Q: What are the starting sequences, and how does the design sit?

A: The target is a bacterial SUI1 domain-containing protein: MRQESYKKQVPQGTQVYSTDPDPLPPPAAPDPGPPPKQQTARIWRDSKRRKGKTVTVIGGLQHDPATFEELLKTLKKSLGAGGTFKDGEIEIQGDHREAISAFFLKLGYKVKAVGG

The binder is an antibody Fv, numbered sequentially along each chain: VH: QVQLVQSGAEVKKPGASVKVSCKASGYTFGFLDIHWVRQAPGQGLEWMGTIGMILGDTNYAQKFQGRVSMTRDTSTSTVYMELSSLRYEDTAVYYCAREMLSRSFTDDTYNLGGLEYWGQGTLVTVSS VL: QSVLTQPASVSGSPGQSITISCTGTSSNVGYRNRVSWYQQHPGKAPKLMIYEVSKRPSGVSSRFSGSKSGNTASLTISGLQAEDEADYYCFSYINLDTGVFGGGTKLTVL

The two are predicted to dock like this:
Amino acid sequence: MRQESYKKQVPQGTQVYSTDPDPLPPPAAPDPGPPPKQQTARIWRDSKRRKGKTVTVIGGLQHDPATFEELLKTLKKSLGAGGTFKDGEIEIQGDHREAISAFFLKLGYKVKAVGG
Amino acid sequence: QVQLVQSGAEVKKPGASVKVSCKASGYTFGFLDIHWVRQAPGQGLEWMGTIGMILGDTNYAQKFQGRVSMTRDTSTSTVYMELSSLRYEDTAVYYCAREMLSRSFTDDTYNLGGLEYWGQGTLVTVSS
Amino acid sequence: QSVLTQPASVSGSPGQSITISCTGTSSNVGYRNRVSWYQQHPGKAPKLMIYEVSKRPSGVSSRFSGSKSGNTASLTISGLQAEDEADYYCFSYINLDTGVFGGGTKLTVL
């Protein structure tokens, strides 16, 4: 899923040139950051930031905002849970540490537990 | 207690299709992948593929590309493996198995482990 | 010819130690620590004995141990018992989600 967004973008950067004034070349794509195998997702449960409600937090990732948005959307849909992205971290409602760990492992990230 | 219960034995003719079910219980369905593994009589284990429970994505061994389809039904906690264009050499016991997620306390990493729980197996016989 | 090479058979006497090898490549056995071992008695489903090269699931005897050096993983059974007579398979992921079994090893306890 994550890799499809980059493959689909190749055609979006390909414009059909016209005989009218030369179109500007497309801007360089934003740097999505290092590939998953060079990153470690840090995953923990937190109940302090949401009035005692449990959330699963994913941090330690380096991506552009569009990539974070796609990860968040996918996690929310796959888990049937609410979530948000704030200050470089993804939050998903509930305790989904195992599912989210499996998710990031399948995408090629290293995954570490943080705290207990 | 975790259990994987498979559908019963089947006899099929060459060219037909078979669909084997694997019903999971005793854990929260939808978090860990299900693998399908077969074993022809007197032969070793042969990995067929996986169905990912979070994304629904599939990954098949090259030998079965184009003939196998793995699907899931989260409402019944059941996965399915369908093998089409059956041949005599497809006679085998077909197993479903669930992977494990493990945590290393040495460095606090999560890893995908082995195939922890296995179904009882489903004998599929292809004969004319 | 399996991608992962195991000896076809091994044998030992009760009380001895035996080792079963599983040789692959840097893209499977040599890639991360994702090798597992399975025991299979006739007519039964395989049972996980070792995962992540050297870890034992709950309920598996400490007589079973695993190790890896380069592209070769090993299953060692110490204090061999009659009940250990079975087929043994190694398994490795090739990448993130593709797997492969070794050809299997028949262990005979003499």

All structures and outcomes here are predictions, with no measurements behind them. VH Asp33 and Glu99 form salt bridges with target Lys106, on a helix, while CDR-H3 pairs backbone to backbone with the target strand at Val111 and Ala113.

Q: The first trial puts tyrosine in place of VH Phe31 and arginine in place of VH Leu101. What happens?

A: The original residues rest on target Ala99 and Glu98, respectively. The variant ranks far worse, with no reliable pose. Both swaps add polarity, which may disturb packing along the helix.

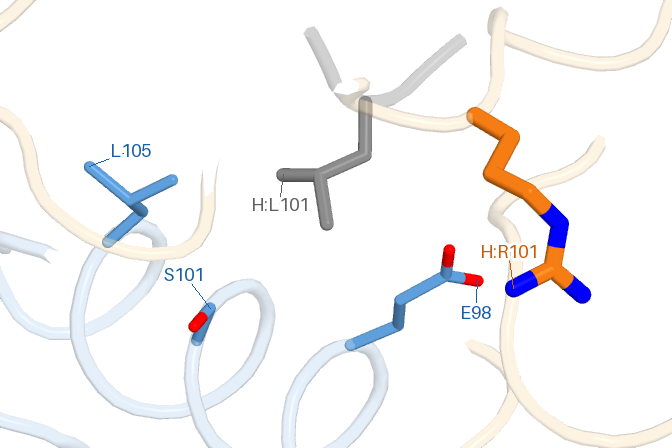
Arginine in place of VH Leu101, overlaid on the earlier pose near target Glu98, Ser101 and Leu105, with the old side chain gray, the new orange and the target blue. These views use one predicted model apiece and draw its polar contacts as dashes; the text counts only contacts that most of the models share.

Q: What about lysine in place of VH Asp33, isoleucine for VH Leu55, arginine for VH Tyr110 and alanine for VL Arg32?

A: Asp33 pairs with target Lys106, and Tyr110 lies against target Ser101 and Val111 through Ala113. Leu55 grazes target Thr74 and Phe103, and Arg32 grazes target Gly108. This set underperforms badly in silico and cannot be placed confidently. Positive charges near the target's lysines are plausible culprits.

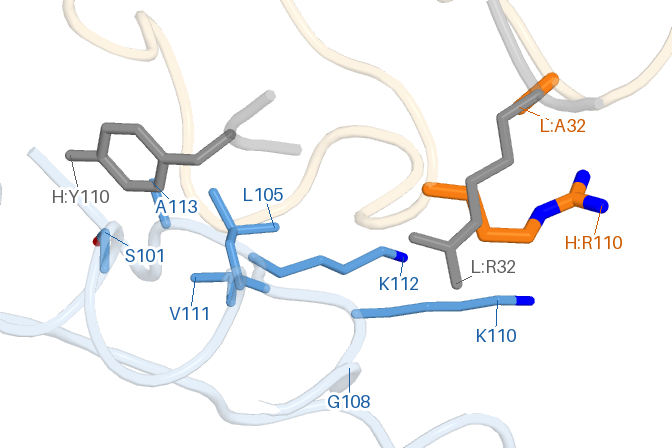
Arginine for VH Tyr110 and alanine for VL Arg32, overlaid on the earlier pose near target Ser101, Gly108 and Val111.

Q: And threonine in place of VH Arg103, with isoleucine in place of VH Thr109?

A: Arg103 contacts target Ala113, and Thr109 contacts target Lys112. The pair ranks far worse. No dependable pose emerges, so contacts cannot explain the drop.

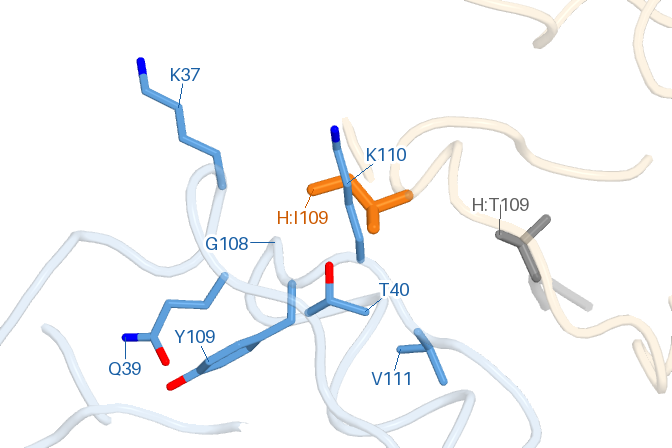
Isoleucine for VH Thr109, overlaid on the earlier pose near target Thr40, Lys110 and Val111.

Q: How about isoleucine in place of VH Leu112 and arginine in place of VL Lys55?

A: Leu112 sits against target Leu105 and Lys106, while Lys55 has no lasting contact. The variant ranks better and becomes the current lead. Ile112 keeps both partners, Arg55 stays clear, and VL Leu96 gains a backbone hydrogen bond to target Lys106. Isoleucine's branching may fit the helix more snugly, though neither swap is tested alone.

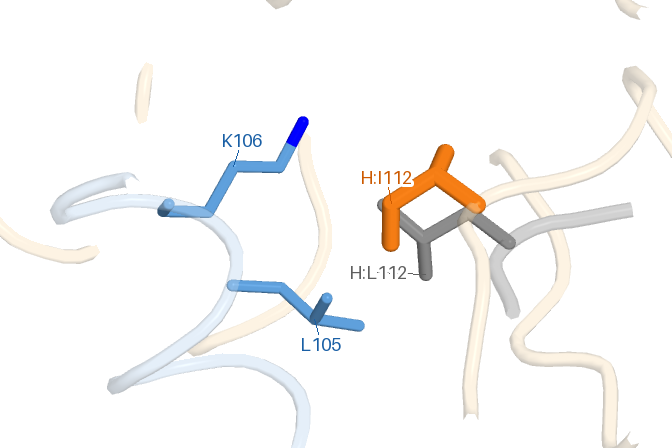
Isoleucine for VH Leu112, beside target Leu105 and Lys106.

Q: What of tryptophan in place of VH Asn59 and histidine in place of VH Arg103?

A: Asn59 brushes target Met1. In the current lead, Arg103 contacts target Ala113 and hydrogen-bonds to the backbone of target Gly115 and Gly116. The result ranks far worse. The pose moves, Trp59 only skims target Lys8, and His103 makes no stable contact, perhaps lacking the reach.

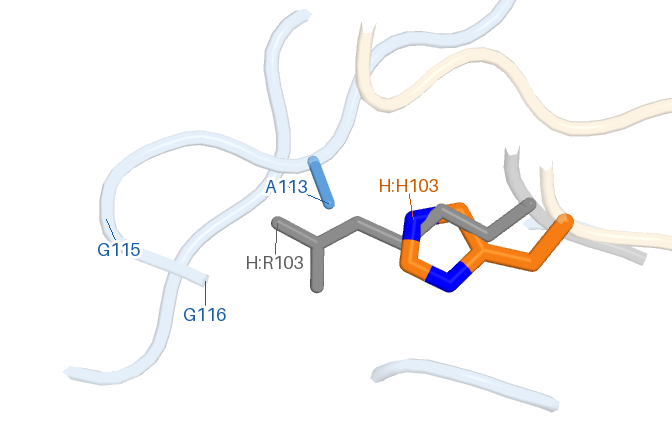
Histidine for VH Arg103, with target Ala113, Gly115 and Gly116.

Q: Next, serine in place of VH Asp107 and isoleucine in place of VL Leu96?

A: Asp107 grazes target Lys112, and Leu96 has its backbone bond to target Lys106. This underperforms the current lead in silico. Ser107 still grazes Lys112, while Ile96 trades the bond for packing on target Lys106 and Gly108. VH Asp108 shifts its packing from target Ala113 to Lys112, which VH Tyr110 releases. These losses may outweigh the gains.

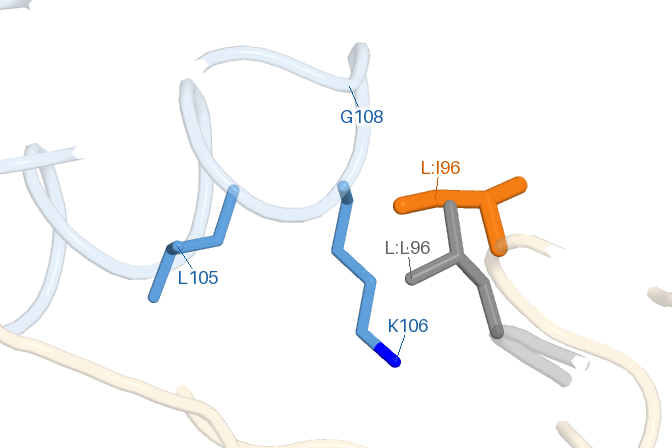
Isoleucine for VL Leu96, near target Leu105, Lys106 and Gly108.

Q: Suppose alanine goes in place of VH Arg103 and phenylalanine in place of VH Thr109?

A: Arg103 holds the target's tail, and Thr109 meets target Lys112. The design ranks far worse. Phe109 spreads over target Lys110 through Lys112, but Ala103 has no steady partner and the pose changes. The strand contacts rearrange as in the previous trial, and VL Leu96 loses its bond. Extra ring contact apparently cannot compensate.

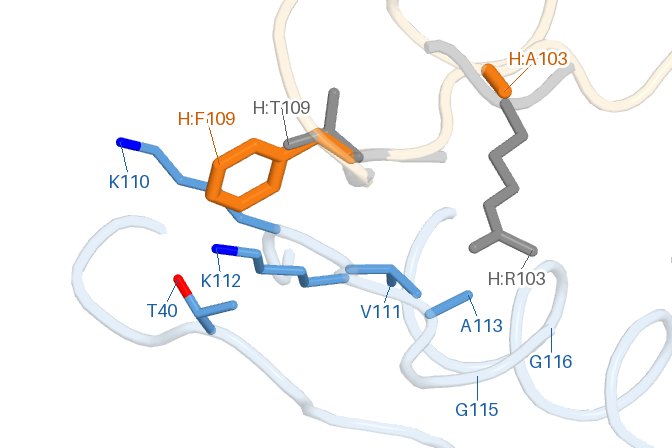
Phenylalanine for VH Thr109 and alanine for VH Arg103, near target Lys110, Lys112 and Gly115.

Q: What about asparagine in place of VH Asp33, with lysine back in place of VL Arg55?

A: Asp33 bridges to target Lys106, and Arg55 is off the interface. The ranking is about level, and the current lead stays. Asn33 only brushes Lys106, and Lys55 remains clear. The salt bridge seems dispensable, possibly because VH Glu99 also serves that lysine.

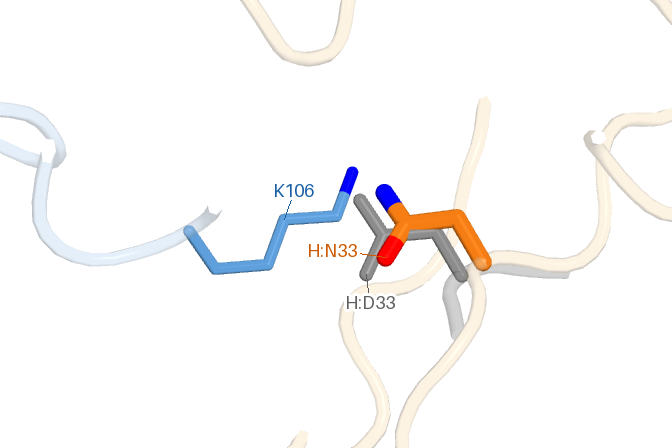
Asparagine for VH Asp33, beside target Lys106.

Q: And glutamate in place of VH Asp33, aspartate for VH Arg103, leucine for VH Tyr110 and leucine for VL Asp97?

A: The VH residues engage the target's Lys106, tail and strand, respectively, and Asp97 grazes target Arg2. In silico the combination underperforms heavily, leaving the pose uncertain. Reversing the charge at 103 or removing the ring at 110 could be responsible.

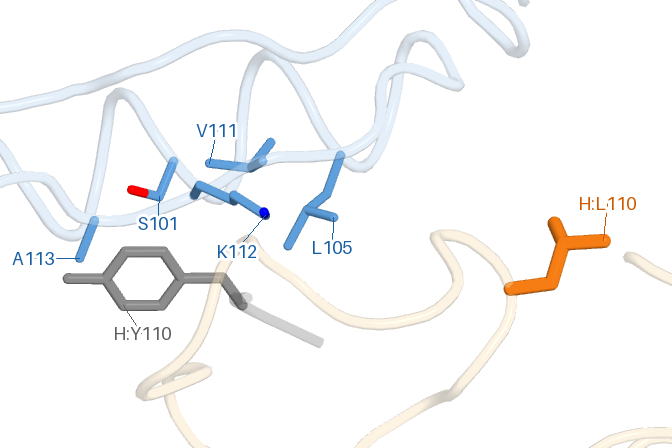
Leucine for VH Tyr110, overlaid on the earlier pose near target Ser101, Val111 and Lys112.

Q: How does asparagine in place of VH Arg103 fare with histidine in place of VH Tyr110?

A: Arg103 reaches the target's tail, and Tyr110 spans its helix and strand. The pair ranks far worse and yields no trustworthy pose. Both replacements are smaller and may fall short of those surfaces.

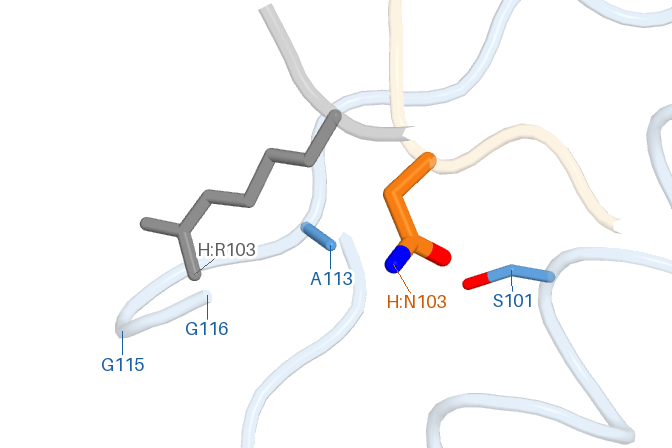
Asparagine for VH Arg103, with target Ala113, Gly115 and Gly116.

Q: What about methionine in place of VH Asp108 and tyrosine in place of VH Ile112?

A: Asp108 lies against target Ala113 and bonds to its backbone, while Ile112 meets target Leu105 and Lys106. This ranks far worse, without a credible pose. Tyrosine may crowd the helix, or methionine may unsettle the loop.

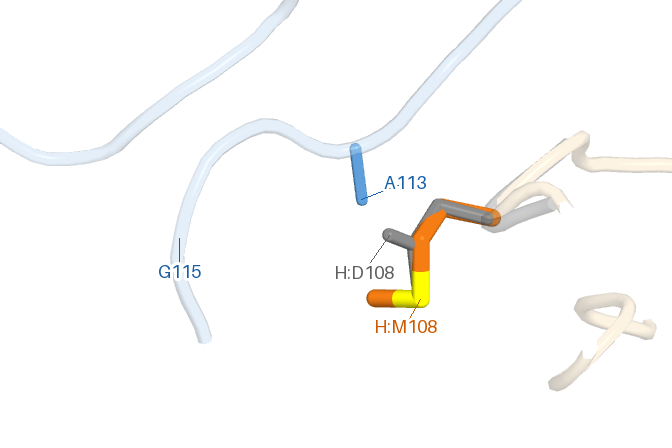
Methionine for VH Asp108, near target Ala113 and Gly115.

Q: And proline in place of VH Asn59, with leucine in place of VH Thr109?

A: Asn59 skims target Met1, and Thr109 rests on target Lys112. The variant outperforms the current lead in silico and replaces it. Pro59 makes no lasting contact, and Leu109 keeps Lys112. As the pose adjusts, VH Leu32, Leu101 and Asp108 gain packing on target Glu98, Ser101 and Lys112, respectively. Leucine may suit lysine's hydrocarbon stem, but proline could also contribute.

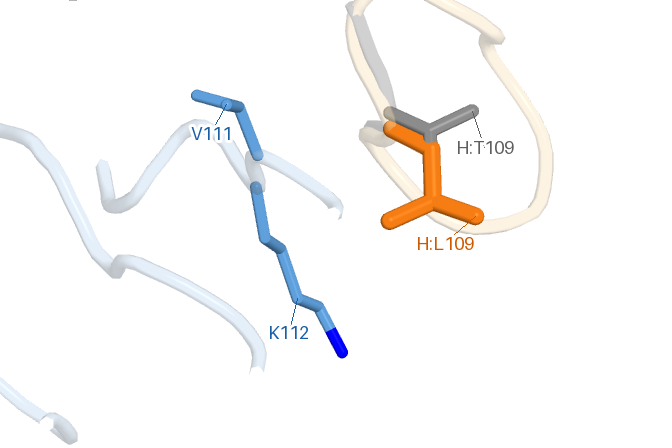
Leucine for VH Thr109, beside target Val111 and Lys112.

Q: Within VH, what about leucine in place of Gly56, alanine for Arg98, glutamate for Asp108 and asparagine for Tyr110?

A: Gly56 has no regular partner, Arg98 forms a salt bridge with target Glu98, and Asp108 and Tyr110 grip the target strand. The set ranks far worse, with no reliable placement. Losing the bridge or the ring might explain it.

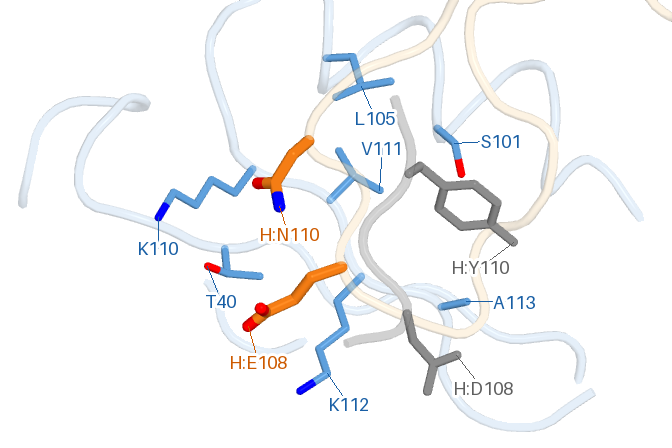
Asparagine for VH Tyr110 and glutamate for VH Asp108, overlaid on the earlier pose near target Val111, Lys112 and Ala113.

Q: What about lysine in place of VH Arg103, threonine for VH Asp107, serine for VL Tyr31 and threonine for VL Asp97?

A: Arg103 contacts target Ala113 and Gly115, Asp107 grazes target Lys112, and both VL residues now lack steady partners. This ranks better and becomes the current lead. Lys103 only brushes Ala113, Thr107 still grazes Lys112, the VL positions stay clear, and VH Leu101 loses target Ser101. The contacts do not explain the gain, though lysine's positive charge may preserve something useful.

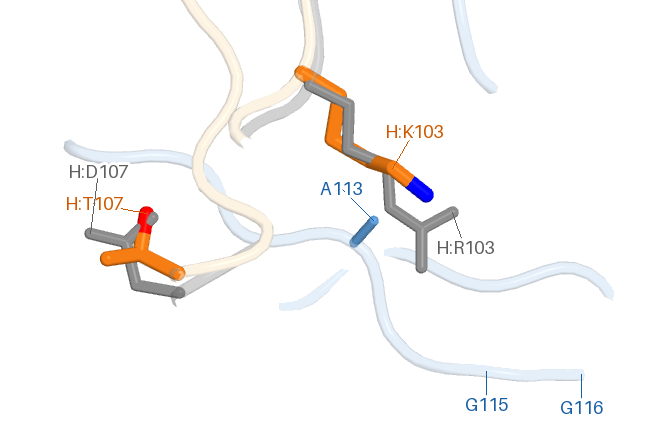
Lysine for VH Arg103 and threonine for VH Asp107, near target Ala113, Gly115 and Gly116.

Q: Which design is best overall?

A: That one, which ranks far better than the start. It carries VH Pro59, Lys103, Thr107, Leu109 and Ile112, with VL Ser31, Arg55 and Thr97: VH: QVQLVQSGAEVKKPGASVKVSCKASGYTFGFLDIHWVRQAPGQGLEWMGTIGMILGDTPYAQKFQGRVSMTRDTSTSTVYMELSSLRYEDTAVYYCAREMLSKSFTTDLYNIGGLEYWGQGTLVTVSS VL: QSVLTQPASVSGSPGQSITISCTGTSSNVGSRNRVSWYQQHPGKAPKLMIYEVSRRPSGVSSRFSGSKSGNTASLTISGLQAEDEADYYCFSYINLTTGVFGGGTKLTVL

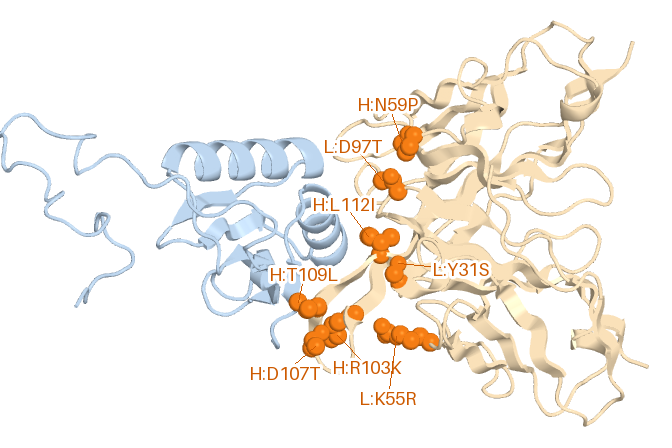
The final complex, with the target pale blue, the binder pale orange and side chains that differ from the start as orange spheres.

Q: What does this target want from a binder?

A: The predictions favor hydrophobic cover along the target helix from Glu98 to Leu107, supplied by VH Phe31, Leu32, Ile54, Leu101 and Ile112. They also favor an acid beside target Lys106, where VH Glu99 and Asp33 sit, although asparagine seems tolerated at 33. On the strand, they favor backbone pairing through VH Asp108 and Tyr110, with tyrosine's ring reaching the helix and leucine at 109 against target Lys112.

VH 103 appears to need a long, positive side chain more than any particular hydrogen bond. Avoid other kinds there, replacing VH Tyr110 or Asp108, and a bulky ring at VH 112. Every such variant ranks far worse, though each also carries other swaps.